Engineer: The target is phospholipase A2 from Didymodactylos carnosus: MYRPITDEMYLDFTHSRHFFQFGIMILSETHRNPLDYNDYGCHCGANRYSIQQEPLDDVDKCCQQHDLCYKQCTNVQIPQPSRYVYKATVVLNDIVCKDDQNTCGYKICMCDKQAAECFGKSKYNAEYKNYDIKKCTP

The starting nanobody, numbered sequentially along its chain, is: QVQLVESGGGLVQAGGSLRLSCAASGSTNRIDDYGWYRQAPGKQRDFLAVIMVTGTALYADSVKGRFTISRDNAKNTAYLQMNSLKVEDTAVYYCAAEDEDDDDVIYWGQGTQVTVSS

Here is the predicted structure of the unmutated complex.
Amino acid sequence: MYRPITDEMYLDFTHSRHFFQFGIMILSETHRNPLDYNDYGCHCGANRYSIQQEPLDDVDKCCQQHDLCYKQCTNVQIPQPSRYVYKATVVLNDIVCKDDQNTCGYKICMCDKQAAECFGKSKYNAEYKNYDIKKCTP
Amino acid sequence: QVQLVESGGGLVQAGGSLRLSCAASGSTNRIDDYGWYRQAPGKQRDFLAVIMVTGTALYADSVKGRFTISRDNAKNTAYLQMNSLKVEDTAVYYCAAEDEDDDDVIYWGQGTQVTVSS
């Protein structure tokens, strides 16, 4: 059974910044600590764009797709998604990206939404938390 | 640069209450979000609550109904009121904040120890 973060039908988190915006989405979709999805496997975490290792599991694959998704709007070498401020709400347990669909704000928001939903449908494997990225070799 | 200082931790009996404070200083920017986290020995840091500039608050299921996050924007301070404390709430409690700047910087305090005895 899916539950919203606040048990409210509506939450506006447009005024939060990117770290908390993505965290709110993750909490909403998984009911897990959002930090559980940081430094996980080979693809979840900062500066993972050059890693070519196959994802270790479904959560790690969600992160790989998330990193690729950001490339729609960012320089391919160093994506900086926080430069694309976005407006978002939760309505009836659905994350809604509010910006014009032609903007990078909308596209980055949709990347975060898709990753959060992907996490929610995937088994979490605690052994991959703080995985040694030196083992992430093709 | 934003500096966060937590205070109000200490020793309390199970069933008791504590109020933590998180004072932000060193920035002319508005703090958009404050969050509270905790870390027990041998565990990773765990999310507890976040409060937005609008006053909207969200809670982890483990603390909903027992903990209340609030903020005083004039004082650049966030609070965590913790009621009905349990031994399993024993941890170092950390404040986090993000200001209105678009630089992907999140600020963390040094933490305050909370110990709940039976």

Analyst: All structures and binding outcomes here are computed predictions, not laboratory measurements.

Engineer: What does Leu58→Arg do in the binder's CDR2?

Analyst: Predicted binding is much weaker. Leu58 rests against the target's Ile5 and Ile24, and with arginine there is no reliable bound pose. A long, charged side chain probably suits that nonpolar surface poorly. The starting design remains the template.

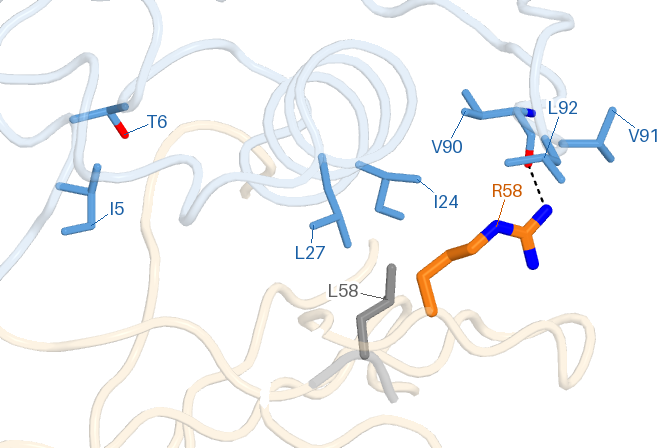
Leu58→Arg near target Ile5, Ile24 and Leu27, with the old side chain gray, the new one orange and target residues blue. The close-ups each come from a single predicted structure, whose polar contacts are dashed; some don't hold up in repeat predictions, and the text doesn't count them.

Engineer: And Asp101→Trp, in CDR3?

Analyst: It greatly weakens predicted binding, so the template stays. Asp101 only grazes target Arg17, yet the tryptophan variant cannot be placed with confidence. So marginal a contact doesn't explain the loss.

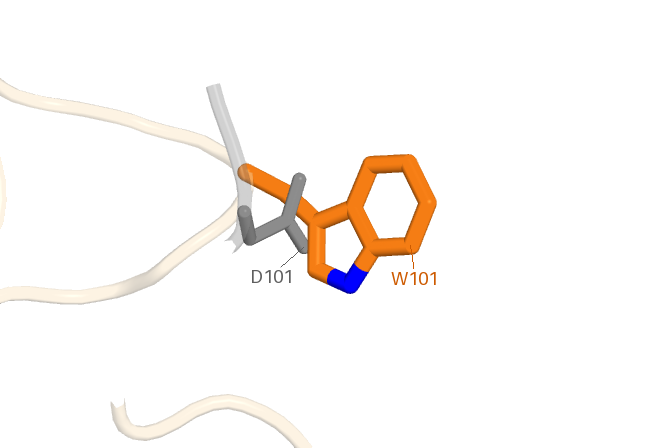
Asp101→Trp, with no target residue close enough to be drawn.

Engineer: How does Ile106→Val fare in the same loop?

Analyst: Predicted binding becomes much stronger, and this variant is the new template. Ile106 lies against target Phe19 and Phe20, whereas valine, a carbon smaller, touches only Phe19. Trimming it may let the loop settle more comfortably against the rings, though the contacts alone don't show why.

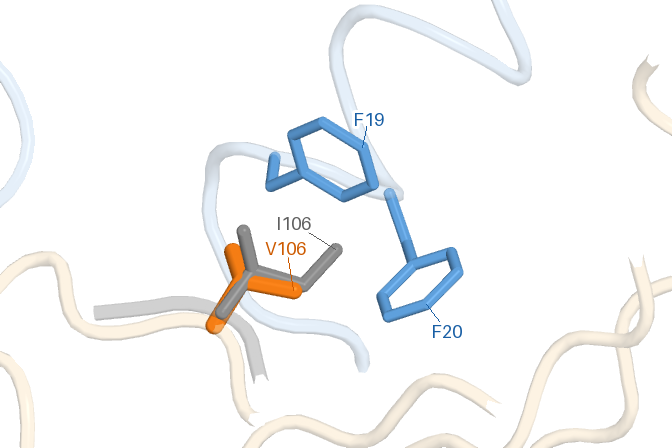
Ile106→Val beside target Phe19 and Phe20.

Engineer: What about Asp33→Val, in CDR1?

Analyst: The result is far weaker predicted binding. Asp33 hydrogen-bonds to target Ser16 and the backbone of Arg17, and leans on Phe20. Valine's side chain cannot form those bonds, and it meets Phe20 and Ile24 in a shifted pose. Binder Glu98 gains a salt bridge to Arg17, but the framework's Tyr37 and Arg45 leave target Leu35. The substitution is dropped.

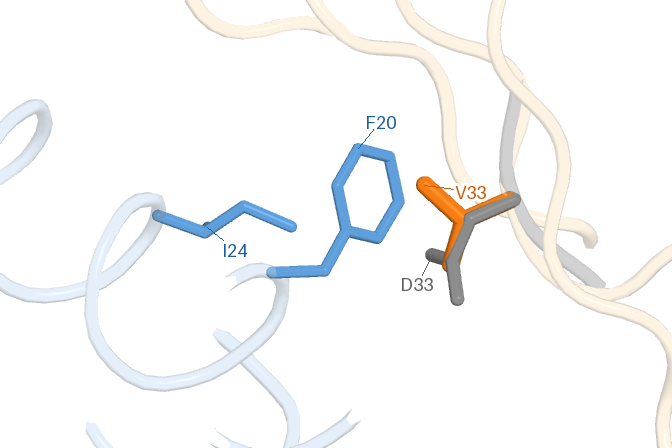
Asp33→Val near target Phe20 and Ile24, with the old binder laid onto the new pose.

Engineer: What happens with Gly35→Val, also in CDR1?

Analyst: Predicted binding is much weaker, with no dependable pose, and the template keeps glycine. Gly35 just brushes target Phe20. Because glycine has no side chain, it may leave room for the ring that valine would fill.

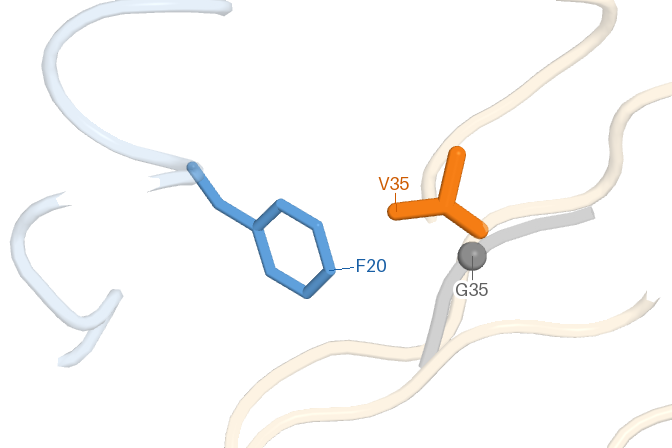
Gly35→Val next to target Phe20.

Engineer: And Asp33→Tyr?

Analyst: This makes predicted binding far weaker, and it is set aside. No convincing complex emerges. A large aromatic ring probably cannot reproduce aspartate's close fit against target Ser16 and Arg17.

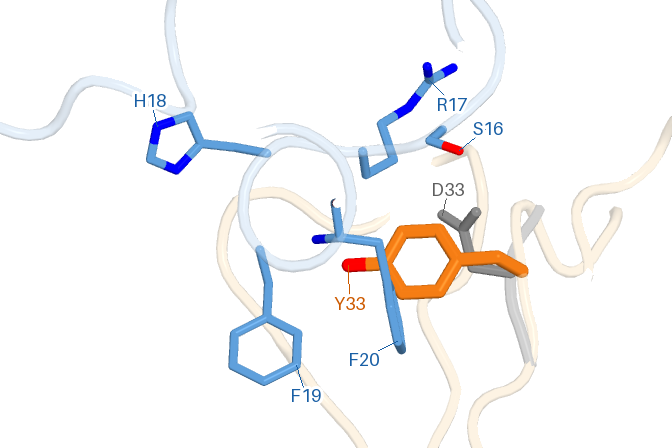
Asp33→Tyr near target Ser16, Arg17 and Phe20, with the variant laid onto the earlier design's pose.

Engineer: What does Thr56→Gln do in CDR2?

Analyst: It strengthens predicted binding and joins Val106 in the template. Threonine hardly reaches target Leu11. Glutamine lies against it and hydrogen-bonds to the backbone of Asp7, Tyr10 and Asp12, so a longer side chain with an amide tip seems to suit this stretch. Elsewhere, binder Met52 picks up Ile24 and Lys64 forms a salt bridge with Glu8, while Asp33 loses its bond to Arg17 and Leu58 leaves Ile5.

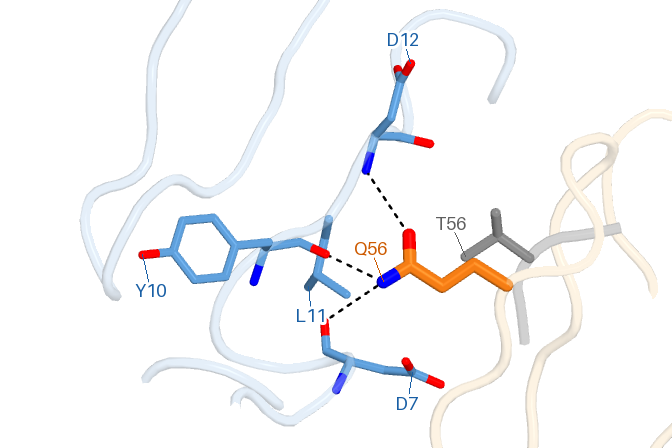
Thr56→Gln with target Asp7, Tyr10, Leu11 and Asp12.

Engineer: How about Glu98→Asp, in CDR3?

Analyst: Predicted binding is stronger, and Asp98 is carried forward. Both residues press against target Arg17 and Phe20, but the backbone hydrogen bond moves from Phe19 to Arg17. The shorter side chain may position the same negative charge better. The gain comes despite losing the salt bridge between binder Lys64 and target Glu8.

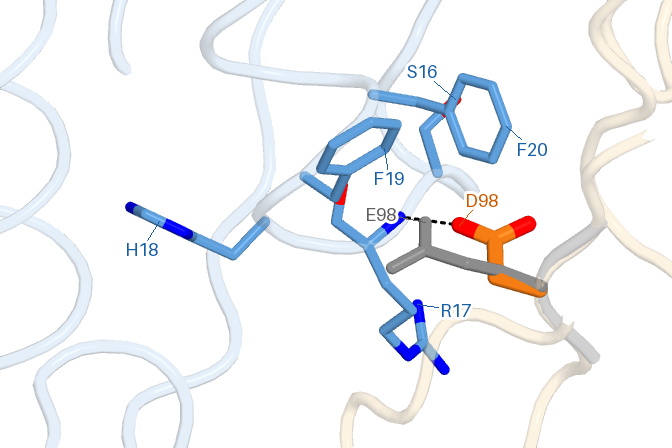
Glu98→Asp beside target Arg17, Phe19 and Phe20.

Engineer: What does Asp33→Tyr do on this template?

Analyst: Again, predicted binding is far weaker. This time there is a pose, but a shifted one: tyrosine sits on target Phe20 and Ile24 without the Ser16 hydrogen bond. Binder Asp32 leaves His15, and Tyr37 and Arg45 leave Leu35. As with valine, new nonpolar contacts apparently don't make up for the displacement, so Asp33 stays.

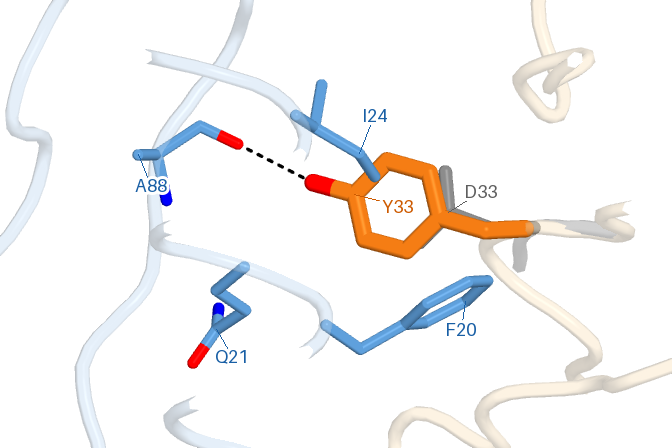
Asp33→Tyr near target Phe20 and Ile24, with the old binder laid onto the new pose.

Engineer: And Leu58→Trp?

Analyst: Predicted binding weakens sharply, and the template is unchanged. Leu58 now nestles against target Leu11, Ile24 and Leu27, and tryptophan touches the same residues. However, binder Asp32 loses His15 and Asp98 loses its bond to the Arg17 backbone. The bulky ring may unsettle the fit farther along the interface.

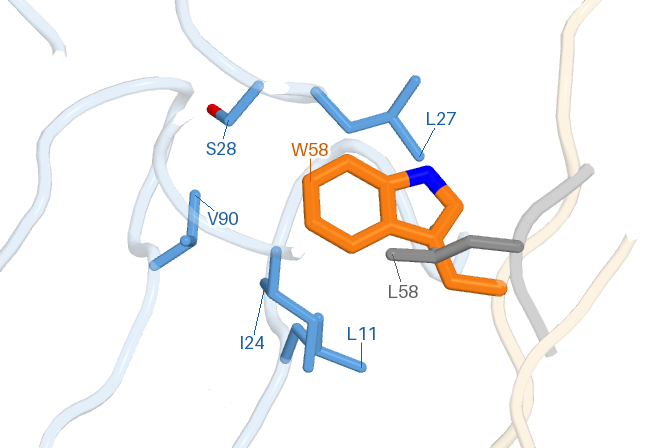
Leu58→Trp against target Leu11, Ile24 and Leu27.

Engineer: What comes of Asp33→Asn?

Analyst: Much weaker predicted binding, so it isn't kept. Asparagine preserves the hydrogen bond to target Ser16 and the contact with Phe20, so the contacts don't account for the drop. With nearly the same shape but no charge, it suggests that the negative charge matters, perhaps because target Arg17 is nearby.

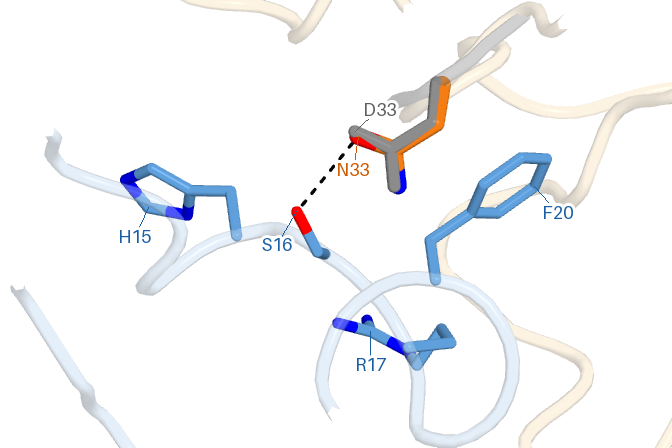
Asp33→Asn with target Ser16, Arg17 and Phe20.

Engineer: How does Gly35→Thr fare?

Analyst: Predicted binding is far weaker, and glycine stays. As with valine, no trustworthy pose is found. Threonine is similar in size but polar, which points to crowding near target Phe20 as the shared problem.

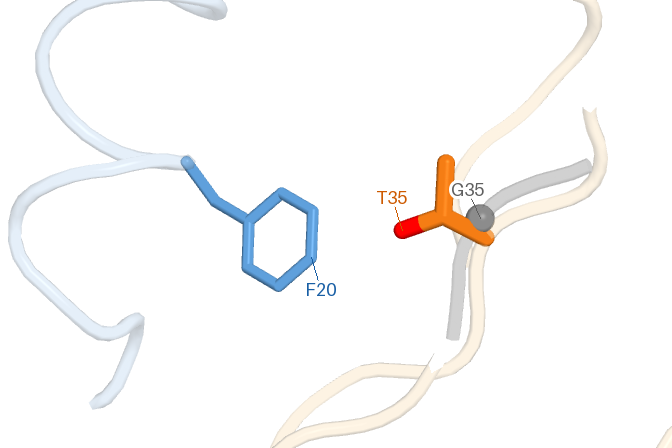
Gly35→Thr next to target Phe20.

Engineer: What about Leu58→Phe?

Analyst: This variant is predicted to bind much more weakly and is passed over. Phenylalanine keeps target Ile24 and Leu27 but trades Leu11 for Val90. Binder Asp32 again loses His15, and Tyr37 and Arg45 lose Leu35. Taken with tryptophan, this suggests that being hydrophobic isn't enough, and that a rigid ring fits here less well than leucine.

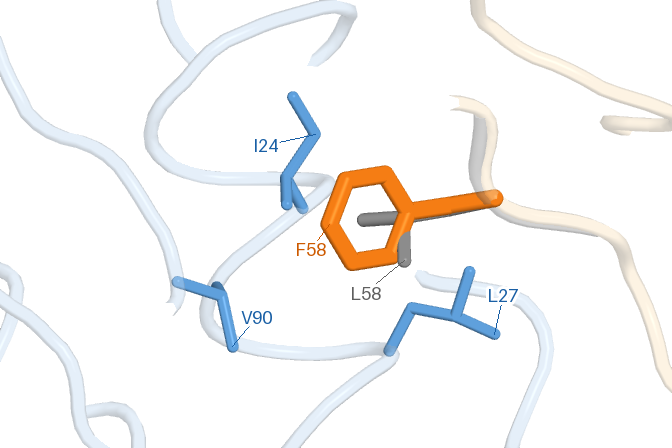
Leu58→Phe near target Ile24, Leu27 and Val90, with the old binder laid onto the new pose.

Engineer: And Val53→Ser, in CDR2?

Analyst: Predicted binding is about the same, so the template keeps valine. Val53 rests on target His15, which the smaller, polar serine only skims. That contact appears to contribute little.

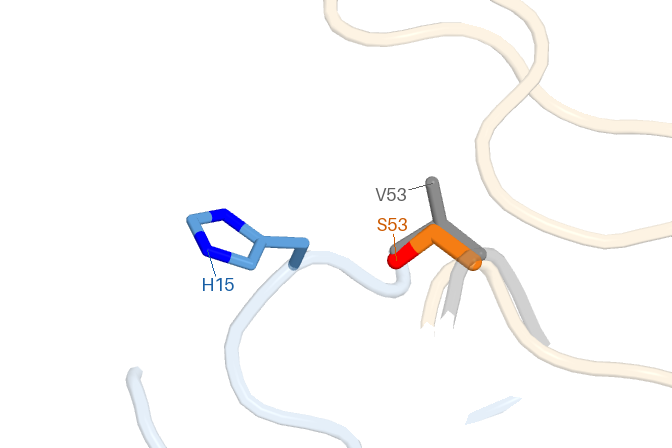
Val53→Ser beside target His15.

Engineer: What happens with Gly35→Tyr?

Analyst: It leaves predicted binding much weaker and is discarded. The complex again cannot be modelled with confidence. Tyrosine might in principle stack with target Phe20, but branched, polar and aromatic replacements all behave alike here, consistent with a lack of space.

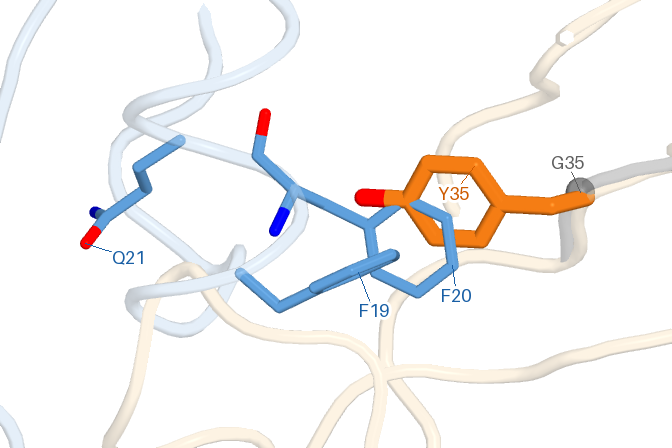
Gly35→Tyr near target Phe19, Phe20 and Gln21, with the variant laid onto the earlier design's pose.

Engineer: How about Asp33→Glu?

Analyst: Predicted binding is far weaker, and Asp33 remains. Glutamate keeps the charge, the bond to target Ser16 and the contact with Phe20. Yet the framework's Tyr37 and Trp108 both come off target Phe19, even as Lys64 regains its salt bridge with Glu8. The extra length may nudge the binder out of position. Together with asparagine, this implies that the site needs both aspartate's charge and its short reach.

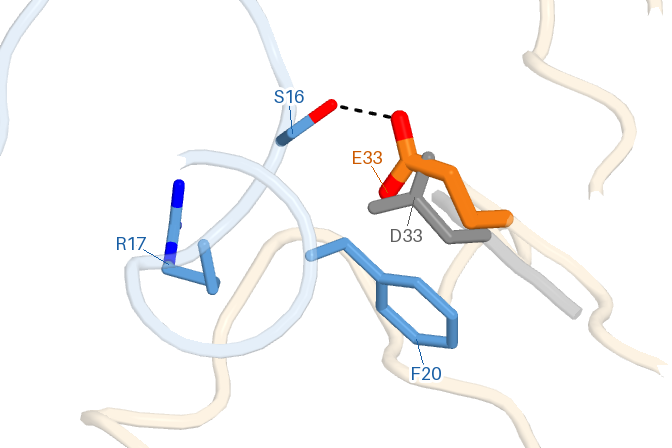
Asp33→Glu with target Ser16, Arg17 and Phe20.

Engineer: What does Asp101→Asn do?

Analyst: It makes little difference to predicted binding, and the template stands. Either residue only grazes target Arg17. The charge seems dispensable here, so the earlier loss with tryptophan more likely reflects its bulk or hydrophobicity.

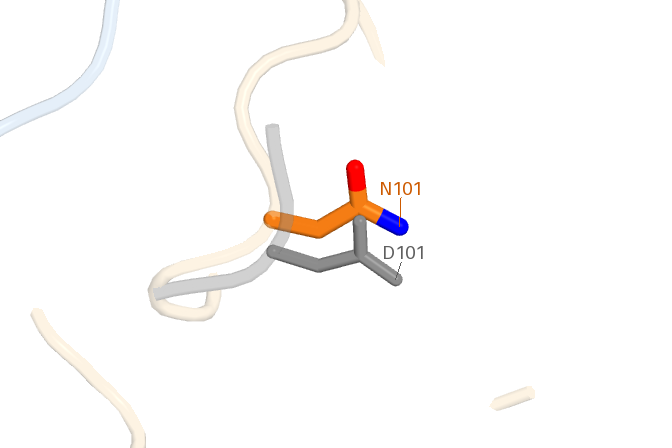
Asp101→Asn, with no target residue close enough to be drawn.

Engineer: And Leu58→Ile?

Analyst: Predicted binding is essentially unchanged, so leucine is retained. Isoleucine holds target Leu11 and Ile24 but gives up Leu27. Binder Asp33 recovers its bond to the Arg17 backbone and Tyr37 reaches Phe20, while Met52 loses Ile24. An aliphatic side chain of leucine's size seems to be tolerated where rings and arginine are not.

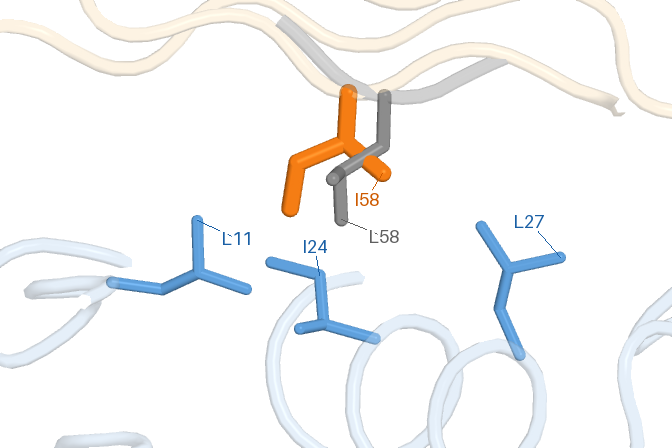
Leu58→Ile near target Leu11, Ile24 and Leu27.

Engineer: Which design is best overall?

Analyst: The one carrying Thr56→Gln/Glu98→Asp/Ile106→Val. Its predicted binding is much stronger than the starting design's, and its interface is modelled with confidence. Its sequence is: QVQLVESGGGLVQAGGSLRLSCAASGSTNRIDDYGWYRQAPGKQRDFLAVIMVTGQALYADSVKGRFTISRDNAKNTAYLQMNSLKVEDTAVYYCAADDEDDDDVVYWGQGTQVTVSS

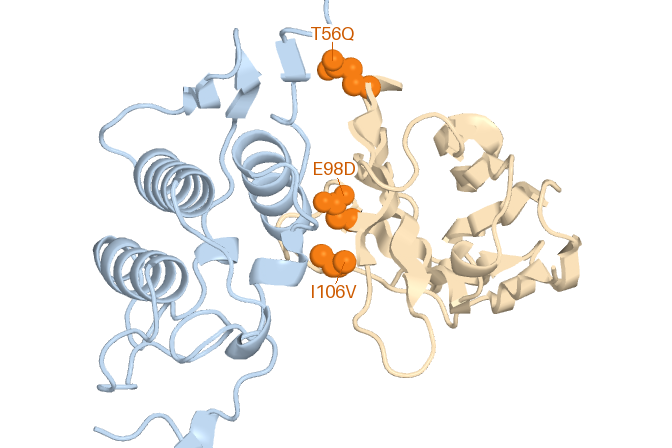
The whole final complex, with the target pale blue, the binder pale orange and the side chains that differ from the start as orange spheres.

Engineer: What does this target want from a binder?

Analyst: The predictions favor a close fit around the target's Ser16, Arg17, Phe19 and Phe20. On the binder, that means short acidic side chains at 33 and 98, valine rather than isoleucine at 106, and glycine at 35, apparently to leave room for Phe20.

Along the target's Tyr10 to Asp12, they favor glutamine at binder position 56, which is long enough to hydrogen-bond to the backbone. The nonpolar patch of target Leu11, Ile24 and Leu27 suits leucine or isoleucine at 58.

The framework contributes too: Tyr37 and Trp108 cover target Phe19, Tyr37 and Arg45 meet Leu35, and Phe47 lies on Leu27 and Pro34. Those residues are never substituted, but several variants with weaker predicted binding lose contact with Phe19 or Leu35.

Serine at binder position 53 and asparagine at 101 are tolerated without gain. The predictions argue against adding a side chain at 35, placing arginine or an aromatic ring at 58, putting tryptophan at 101, or replacing Asp33, even with its closest chemical relatives.